# A nanobody against a DUF4142 domain-containing protein

Target, from *Niabella ginsenosidivorans*: MLGSCGLNQKKAVDYNNSLVKIQQEAGLTIVNAENQINTAITGGDSAKAGRLMRETANFVRNAQKKLDSVKYEGEDFGMKAALAETLAFMNQVYAKDYQQWLRLQFAANPNPADLQKAQALMAGDHEKGTDLDKKFLSAQEQFAKNHNIRLIRQNLLK

Starting nanobody: QVQLVESGGGLVQAGGSLRLSCAASGRTYRYNAMGWFRQAPGKEREFVAVVNWDGDFTDYAHSVKGRFTISRDNAKNTVYLQMNSLKPEDTAVYYCAVVRIGIFSYQVSYWGQGTQVTVSS

The two are predicted to dock like this:
Amino acid sequence: MLGSCGLNQKKAVDYNNSLVKIQQEAGLTIVNAENQINTAITGGDSAKAGRLMRETANFVRNAQKKLDSVKYEGEDFGMKAALAETLAFMNQVYAKDYQQWLRLQFAANPNPADLQKAQALMAGDHEKGTDLDKKFLSAQEQFAKNHNIRLIRQNLLK
Amino acid sequence: QVQLVESGGGLVQAGGSLRLSCAASGRTYRYNAMGWFRQAPGKEREFVAVVNWDGDFTDYAHSVKGRFTISRDNAKNTVYLQMNSLKPEDTAVYYCAVVRIGIFSYQVSYWGQGTQVTVSS
């Protein structure tokens, strides 16, 4: 009985750690990419900015493939689905929305209405990204409570 | 080129108010978000507030919500930070910024010179 409980908790920790690894690698990649993209934009190099955005989208698609391969038999409270939704959203942003914003910002004679639309798009994407992050954290907290796992920046088990 | 010049900083007693202004010039700021950041001695520069071009999106650091209000007047190319109920921990150099709204962060394209705000006990 105790061995069966310990094995189930170990499987839950391993699952959480697999998802956290994917999330953390994506987060670090995006932070680094955003710094480089911002430098390119500020320097007026829209071609480099666009290339970095495409490279970031490619990385996100690879993260989606990694996530698809992670399996868990049991209730995960929507944790995997929430991360999948976040990665799909990130791909849409870097492959589409951000490219559109970039094209409008570097247009020779920008239409004020188009620039306002581009800003609203990015503000809306920011709000959606925040909401998706909260959704994953909420699901992860429920999963951890169900398995008596303490969430400390690293997946440490007692 | 973009130039950002802050004004309105100074010394104020705790519980007091200040209004910061940031006059902007240059083409690229007109259609971007604008924000305020601050840097206390020995600390990293931190986000305070942001407003988009048409004013219908605003966001604030948790530590200033309900006390600070960001606004902009596009006819004057100026962004404002109204700071009420000031606390000693609000003491910092305050920077105006041209901001790009990212999905997880506010990215600064251009910084202002900074204006000192000092809140005494």
């Amino acid at each position: 009985m105790l061995g069966s409980c310990g094995l189930n908790q170990k499987k839950a920790v391993d699952y959480n750690n697999s998802l956290v690894k994917i999330q953390q690698e994506a987060g670090l990649t995006i932070v680094n990419a955003e710094n480089q993209i911002n430098t390119a934009i500020t320097g007026g190099d829209s071609a480099k900015a666009g290339r970095l955005m495409r490279e970031t989208a490619n990385f996100v698609r690879n993260a989606q493939k990694k996530l698809d391969s992670v399996k868990y038999e049991g209730e995960d409270f929507g944790m995997k689905a929430a991360l999948a939704e976040t990665l799909a959203f990130m791909n849409q942003v870097y492959a589409k929305d951000y490219q559109q914003w970039l094209r409008l910002q570097f247009a020779a004679n920008p239409n004020p209405a188009d620039l306002q639309k581009a800003q609203a798009l990015m503000a809306g994407d920011h709000e959606k990204g925040t909401d998706l992050d909260k959704k994953f954290l909420s699901a992860q907290e429920q999963f951890a409570k169900n398995h008596n796992i303490r969430l400390i920046r690293q997946n440490l088990l007692k | 080129q973009v130039q950002l010049v802050e004004s309105g900083g100074g010394l104020v007693q705790a519980g007091g108010s200040l209004r910061l202004s940031c006059a902007a010039s240059g083409r690229t700021y007109r259609y971007n978000a604008m924000g305020w950041f601050r840097q206390a001695p020995g600390k990293e520069r931190e986000f305070v507030a942001v407003v988009n071009w048409d004013g219908d999106f605003t966001d604030y650091a948790h530590s200033v919500k309900g006390r600070f209000t960001i606004s902009r007047d596009n006819a004057k190319n100026t962004v404002y930070l109204q700071m009420n109920s000031l606390k000693p921990e609000d003491t910092a150099v305050y920077y105006c910024a041209v901001v790009r709204i990212g999905i997880f962060s506010y990215q600064v394209s251009y910084w202002g010179q900074g204006t000192q705000v000092t809140v005494s006990s």

The site is mostly helical. The nanobody's CDR1 meets target P112, L115 and Q119, while CDR2 reaches target Q119, A123 and E127. CDR3 runs past target H126, N38 and E34 and reaches a hydrophobic patch formed by target I30, F89, M90 and V93.

Residues are numbered sequentially along each chain, without an antibody numbering scheme. Every mutation is in the binder, and each design is compared with the working design, the best so far. All structures and binding effects here are predictions, not experimental findings.

## CDR3 and its neighboring loops

A33I+F57Y+G102T+V108L gives a large predicted loss. The variant cannot be placed reliably, so only the old contacts offer clues. Binder A33 grazes target Q119, F57 rests on target A123 and E127, and the backbones of G102 and V108 hydrogen-bond to target H126 and N38. Every replacement is bigger, which suggests crowding, but no single mutation can be blamed.

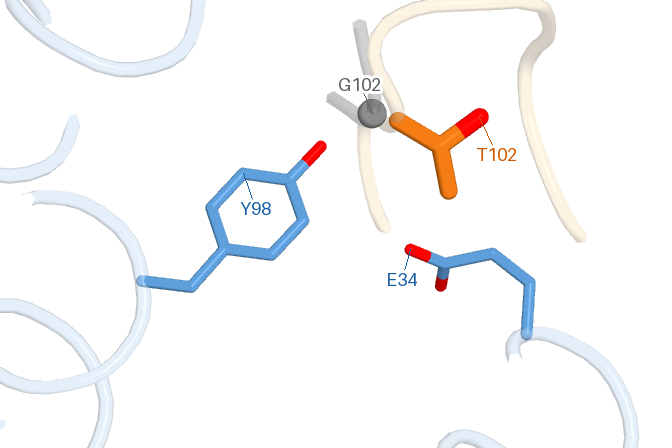
G102T near target E34 and Y98, with the old side chain gray, the new one orange and target residues blue. Dashes in these pictures mark polar contacts in a single prediction; only those that persist from model to model count as bonds in the text.

With I103L, predicted affinity rises. Binder I103 lies against target F89, V93 and D125. Leucine keeps F89 and D125, gives up V93, and forms backbone hydrogen bonds to target Y98 and H126. Moving the side-chain branch away from the backbone may let the loop settle closer while staying hydrophobic. L103 joins the working design.

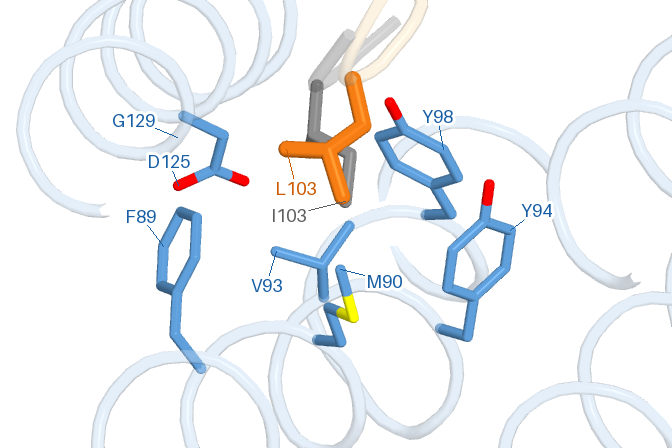
I103L among target F89, M90, V93, Y94, Y98, D125 and G129.

Predicted binding is much weaker for Y31P+L103Q+S105G+S109G. No dependable complex emerges. The mutations remove the binder ring that covers target P112 and L115, put a polar amide where leucine meets target F89, and replace two lightly engaged serines with flexible glycines. Any of these could contribute.

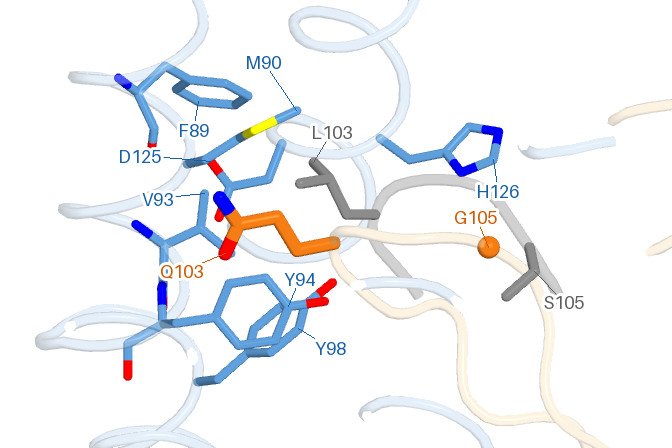
L103Q and S105G, overlaid on the earlier complex, with target F89, M90, V93, Y94, Y98, D125 and H126.

I101Y makes predicted affinity fall sharply. Binder I101 nestles against target A123 and H126, whereas the tyrosine variant has no trustworthy placement. A compact aliphatic group fits against this helix, and a long, rigid ring probably needs more room than is available.

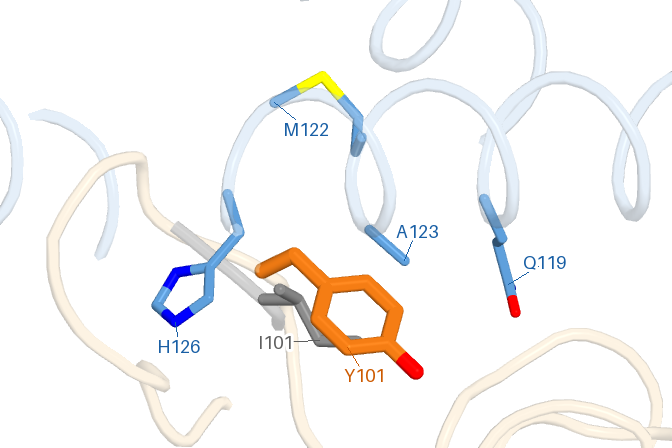
I101Y beside target Q119, M122, A123 and H126.

## CDR1 and CDR2 near target Q119

N52F brings a large predicted loss. Binder N52 only brushes target A123, and with phenylalanine the binding mode becomes uncertain. So light a contact does not explain the result. The ring may crowd the interface or disturb the shape of CDR2.

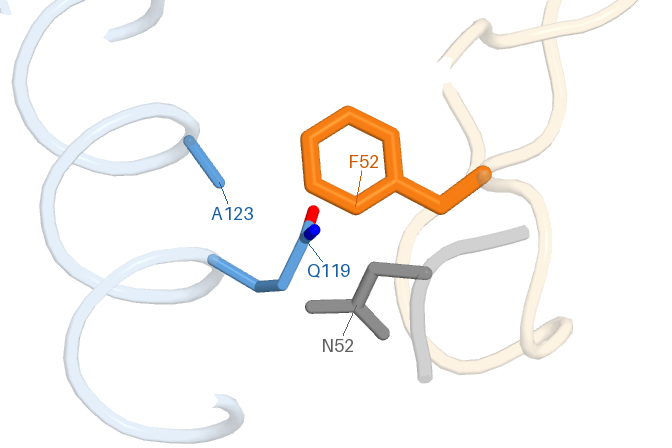
N52F near target Q119 and A123.

N32Y leaves predicted binding essentially unchanged. Binder N32 hydrogen-bonds to target Q119, while tyrosine makes no lasting contact, and binder L103 picks up target M90. The hydrogen bond seems dispensable here, or its loss is offset. The working design keeps N32.

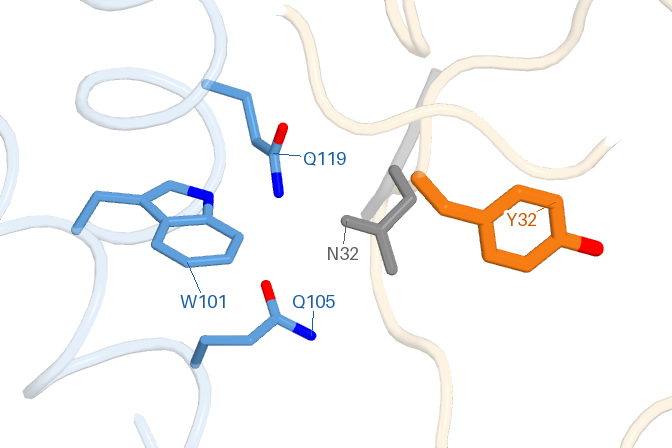
N32Y with target W101, Q105 and Q119.

## Charged and polar contacts across the site

For F104R, predicted binding is stronger. Binder F104 sits against target I30 and M90. Arginine still touches I30, adds a salt bridge to target D133, and hydrogen-bonds through its backbone to target E34. It plausibly suits this border because its aliphatic stem can cover a hydrophobic residue while its charged tip reaches an acid. Elsewhere, binder L103 gains target M90, S105 bonds through its backbone to target E34, and D59 pairs with target K158. R104 is carried forward.

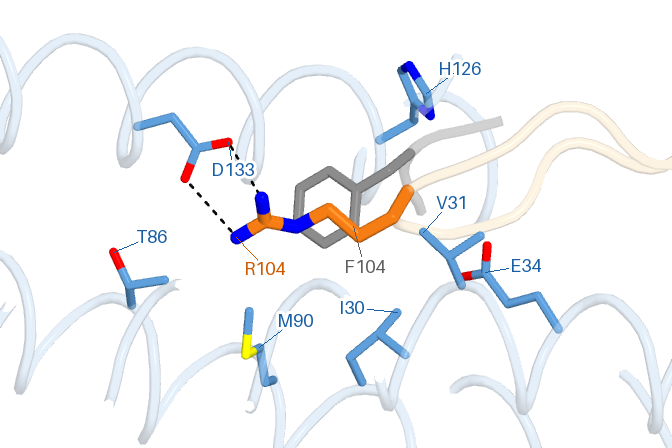
F104R with target I30, V31, E34, T86, M90, H126 and D133.

Y31R+W53Y+R100N+V108P yields a predicted gain. Binder R31 keeps tyrosine's contact with target P112, drops L115 and now hydrogen-bonds to Q116. Y53 leans on target Q116 as tryptophan did. N100 retains the arginine's contacts with target N38 and W101 but releases I41 and T42. P108 preserves the backbone bond to target N38 and may stiffen CDR3.

The unmutated binder R30 also engages target Q105, P110 and the backbone of A107, so part of the benefit could be a reseated CDR1. The mutations cannot be credited separately, and all four enter the working design.

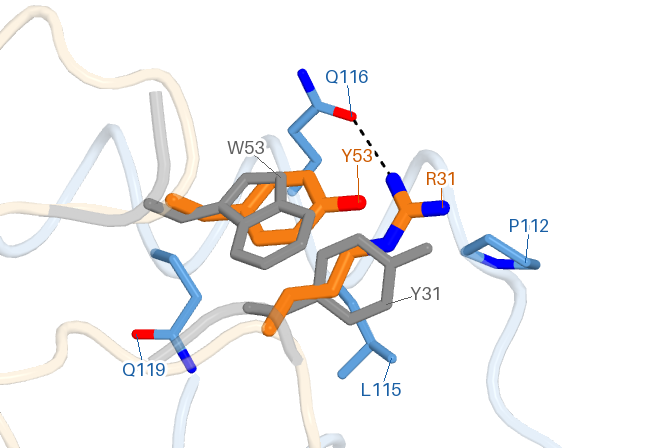
Y31R and W53Y beside target P112, L115, Q116 and Q119.

Predicted affinity falls steeply with N32D. Binder N32 now hydrogen-bonds to target Q105, and the aspartate variant finds no reliable placement. Aspartate is similar in size but is negative and lacks a side-chain hydrogen-bond donor. Since tyrosine was tolerated, albeit in an earlier background, the charge may matter more than the missing bond.

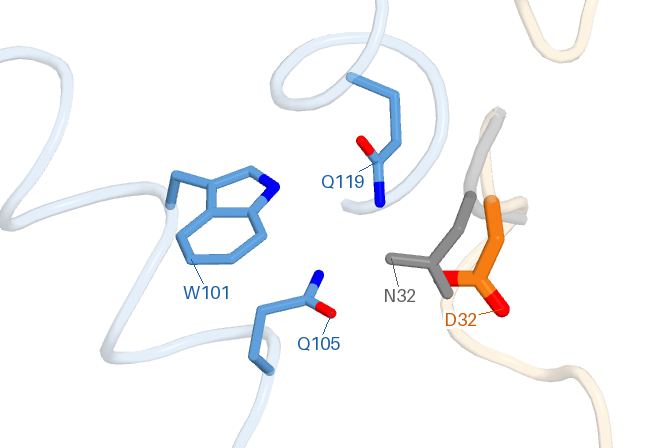
N32D, overlaid on the earlier complex, with target W101, Q105 and Q119.

## CDR3 around target H126 and D133

Y106V produces a large predicted loss. Binder Y106 both lies against target H126 and hydrogen-bonds to it. Valine has neither the reach nor the polar group for this, and it ends up against target V31 as the nanobody docks differently. The tyrosine appears to help set the whole binder's orientation.

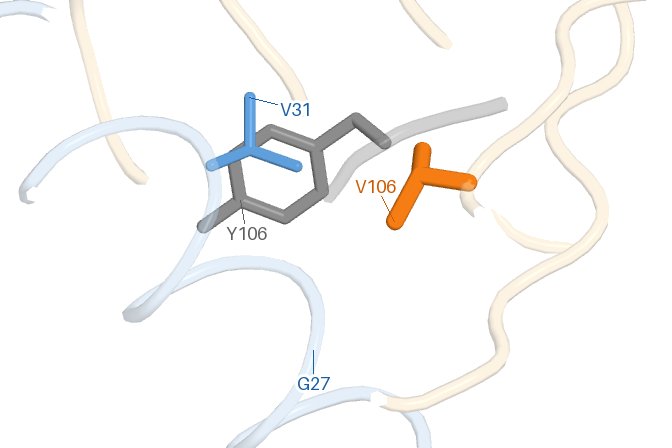
Y106V near target G27 and V31, with the earlier binder overlaid on the variant's complex.

Under the reversion R104F, predicted binding is weaker. Phenylalanine touches target I30, recovers M90 and keeps the backbone bond to E34, while binder L103 regains target D125. The salt bridge to target D133 disappears, however. Because the E34 bond survives, this comparison points to the charge pair as arginine's main advantage.

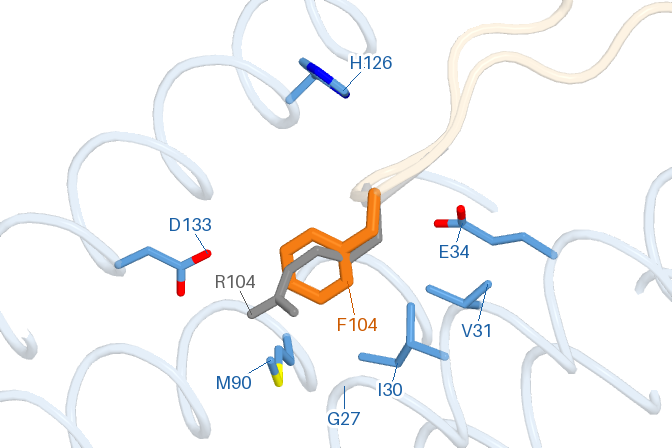
R104F with target G27, I30, V31, E34, M90, H126 and D133.

D54N+L103F+R104Y+S109G results in a predicted loss. Binder N54 lets go of target Q116, to which aspartate was hydrogen-bonded. F103 stays in the hydrophobic patch, trading its contact with target Y94 for G129 and adding a backbone bond to Y98. Y104 spreads onto target G27, M90 and L157 but offers D133 a hydrogen bond in place of a salt bridge. Position 109 remains marginal.

Binder R31 also takes over bonding near target Q105 and A107 as R30 withdraws. Broader aromatic contact apparently fails to repay what is lost, though the individual costs are unknown.

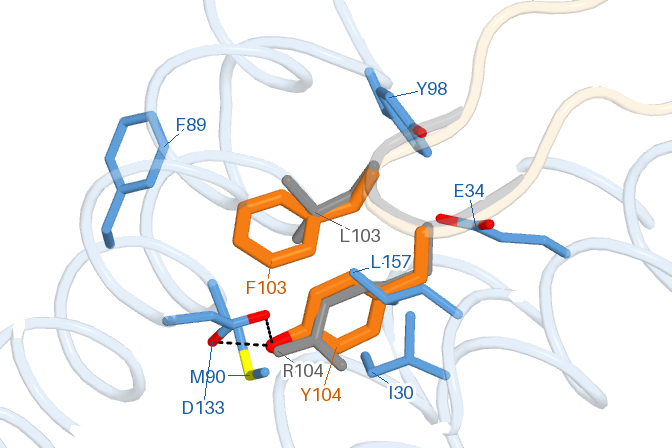
L103F and R104Y among target I30, E34, F89, M90, Y98, D133 and L157.

## CDR1 at the target loop and CDR3 along the helices

With R30Y+R31Y+L103F+S109V, predicted binding is far weaker. The nanobody shifts, and Y30 makes none of arginine's contacts with the target loop around A107 and P110. Y31 keeps target P112 but loses the Q116 hydrogen bond. F103 holds the hydrophobic patch without the backbone bond to target E34, and V109 has no stable partner. Binder N32, D54 and N100 lose contacts too. The loosening of CDR1 is a plausible cause, although this design does not isolate it.

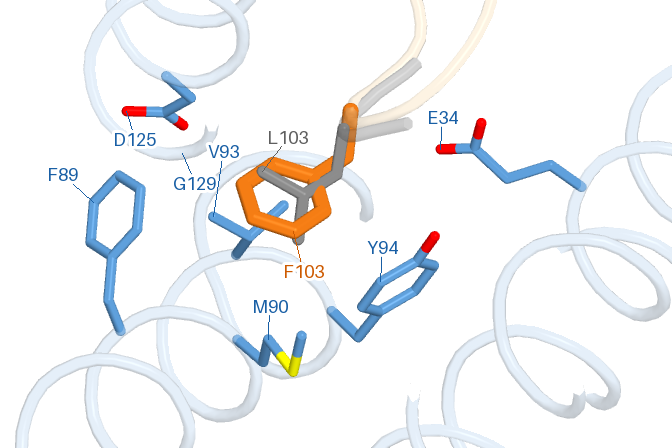
L103F with target E34, F89, M90, V93, Y94, D125 and G129.

Y106Q causes a large predicted loss. The binder adopts another orientation, in which glutamine has left target H126 and only skims V31 and E34. Glutamine can form hydrogen bonds, so polarity alone seems insufficient without the ring's shape and flat surface.

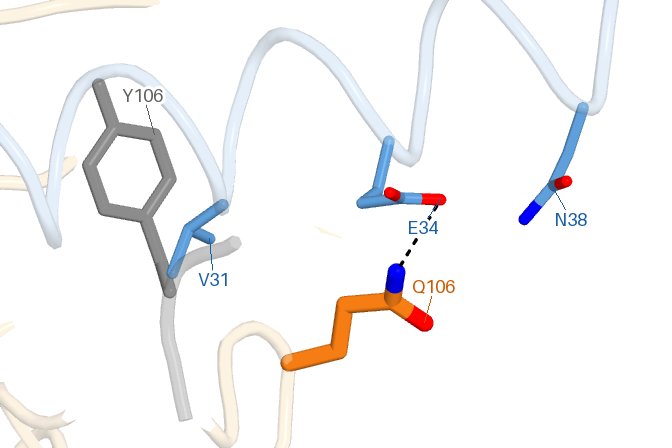
Y106Q near target V31, E34 and N38, with the earlier binder overlaid on the variant's complex.

R30V sends predicted affinity sharply down. Binder R30 hydrogen-bonds to the backbone of target Q105 and A107, lies along Q105, P110 and L115, and bonds through its own backbone to Q119. Valine maintains none of this, and binder N32 and D54 lose contacts with target Q105 and Q116. Arginine's long reach and hydrogen-bond donors probably anchor this side of the interface, consistent with the disengagement of Y30 earlier.

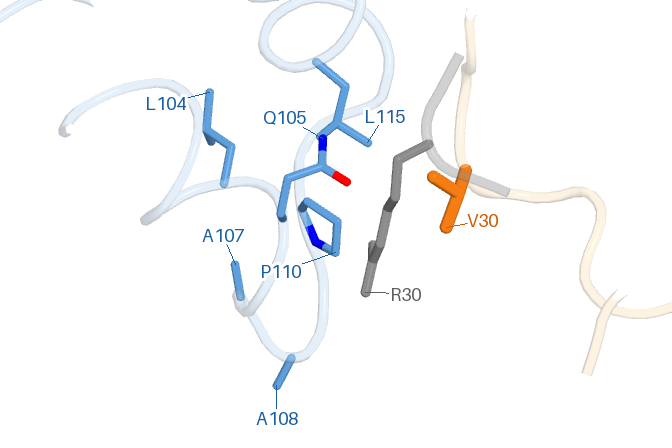
R30V beside target L104, Q105, A107, A108, P110 and L115.

Predicted binding is weaker for F57M+N100R+G102A+L103S. The nanobody docks in a different way. Binder position 57 moves from target A123, H126 and E127 to E25 and L28, and position 100 from target N38 and W101 to L137. A102 and S103 both meet target D133, abandoning their backbone bonds to H126, and serine keeps only M90 from the hydrophobic patch. These contacts belong to a new arrangement and say little about each mutation at the original site.

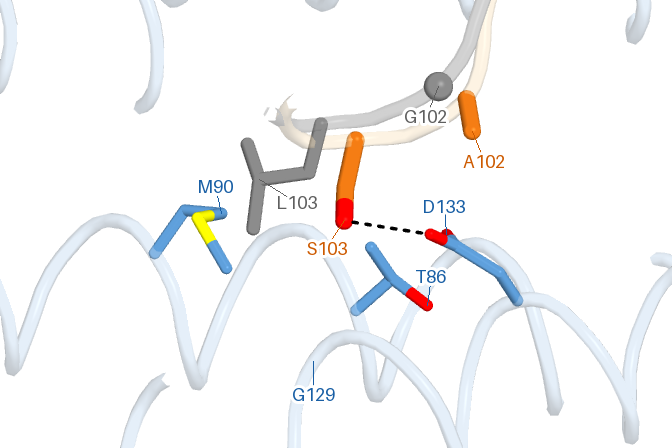
L103S and G102A near target T86, M90, G129 and D133, with the earlier binder overlaid on the variant's complex.

Y106E leads to a large predicted loss. The binder again reorients, leaving glutamate away from target H126 and just within reach of T130. Hydrophobic, neutral polar and acidic replacements all fare similarly here, which suggests that the missing tyrosine ring matters more than the added charge.

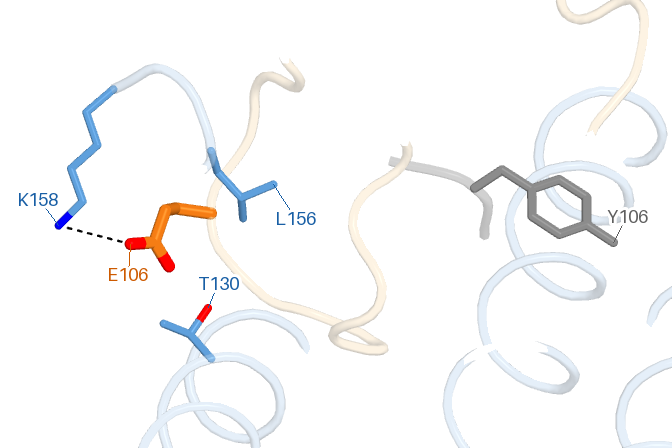
Y106E near target T130, L156 and K158, with the earlier binder overlaid on the variant's complex.

For N32S+I101K+G102Q+L103P, predicted affinity falls greatly. Binder S32 loses target Q105, and K101 touches target A123 but no longer H126. Q102 keeps its backbone bond to target H126 and adds bonds to E34 and Y98. P103, which has no backbone NH, loses leucine's hydrogen bonds and contacts only target M90 and V93. Binder R31 and D54 also loosen their hold. New contacts, including binder N100 with target Y98, seem unable to compensate, and the responsible mutation is unresolved.

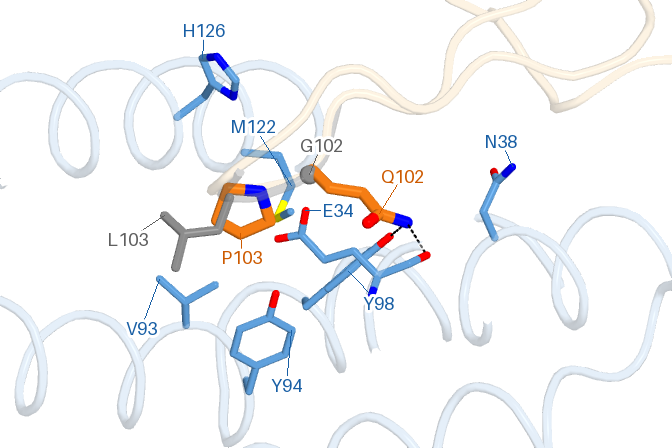
L103P and G102Q among target E34, N38, V93, Y94, Y98, M122 and H126.

## The interface as a whole

The best design carries Y31R+W53Y+R100N+I103L+F104R+V108P. Its predicted binding is much stronger than that of the starting nanobody, and its interface is modelled with confidence.

Final nanobody: QVQLVESGGGLVQAGGSLRLSCAASGRTYRRNAMGWFRQAPGKEREFVAVVNYDGDFTDYAHSVKGRFTISRDNAKNTVYLQMNSLKPEDTAVYYCAVVNIGLRSYQPSYWGQGTQVTVSS

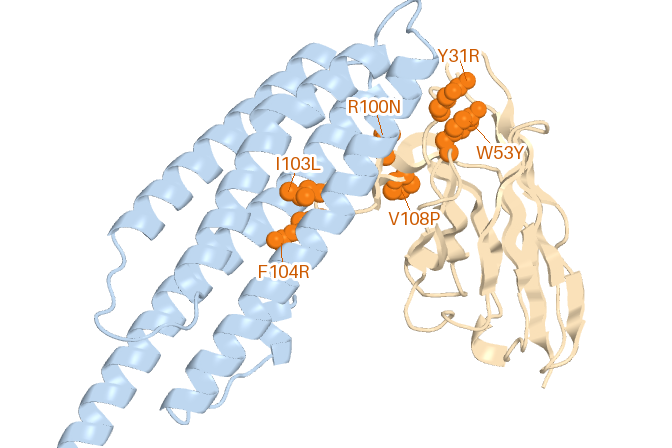
The whole final complex, with the target pale blue, the binder pale orange and side chains that differ from the start as orange spheres.

The predictions favor a binder that holds both the target's helices and its loop near A107. In CDR3, they favor compact isoleucine at 101 and tyrosine at 106 against target H126, leucine at 103 in the patch around target F89 and M90, and arginine at 104 to span target I30 and D133. In CDR1, they favor arginine at 30 to reach the loop's backbone, with neutral asparagine beside it at 32.

Binder R31, Y53 and D54 around target Q116, and N100 and P108 at target N38, support this arrangement, as do F57 and G102 near target H126. The evidence for these positions comes only from combined mutations.

The predictions disfavor bulky rings at binder 52 and 101, aspartate at 32, valine at 30, and valine, glutamine or glutamate at 106. They also disfavor trading the charge at 104 for more hydrophobic contact.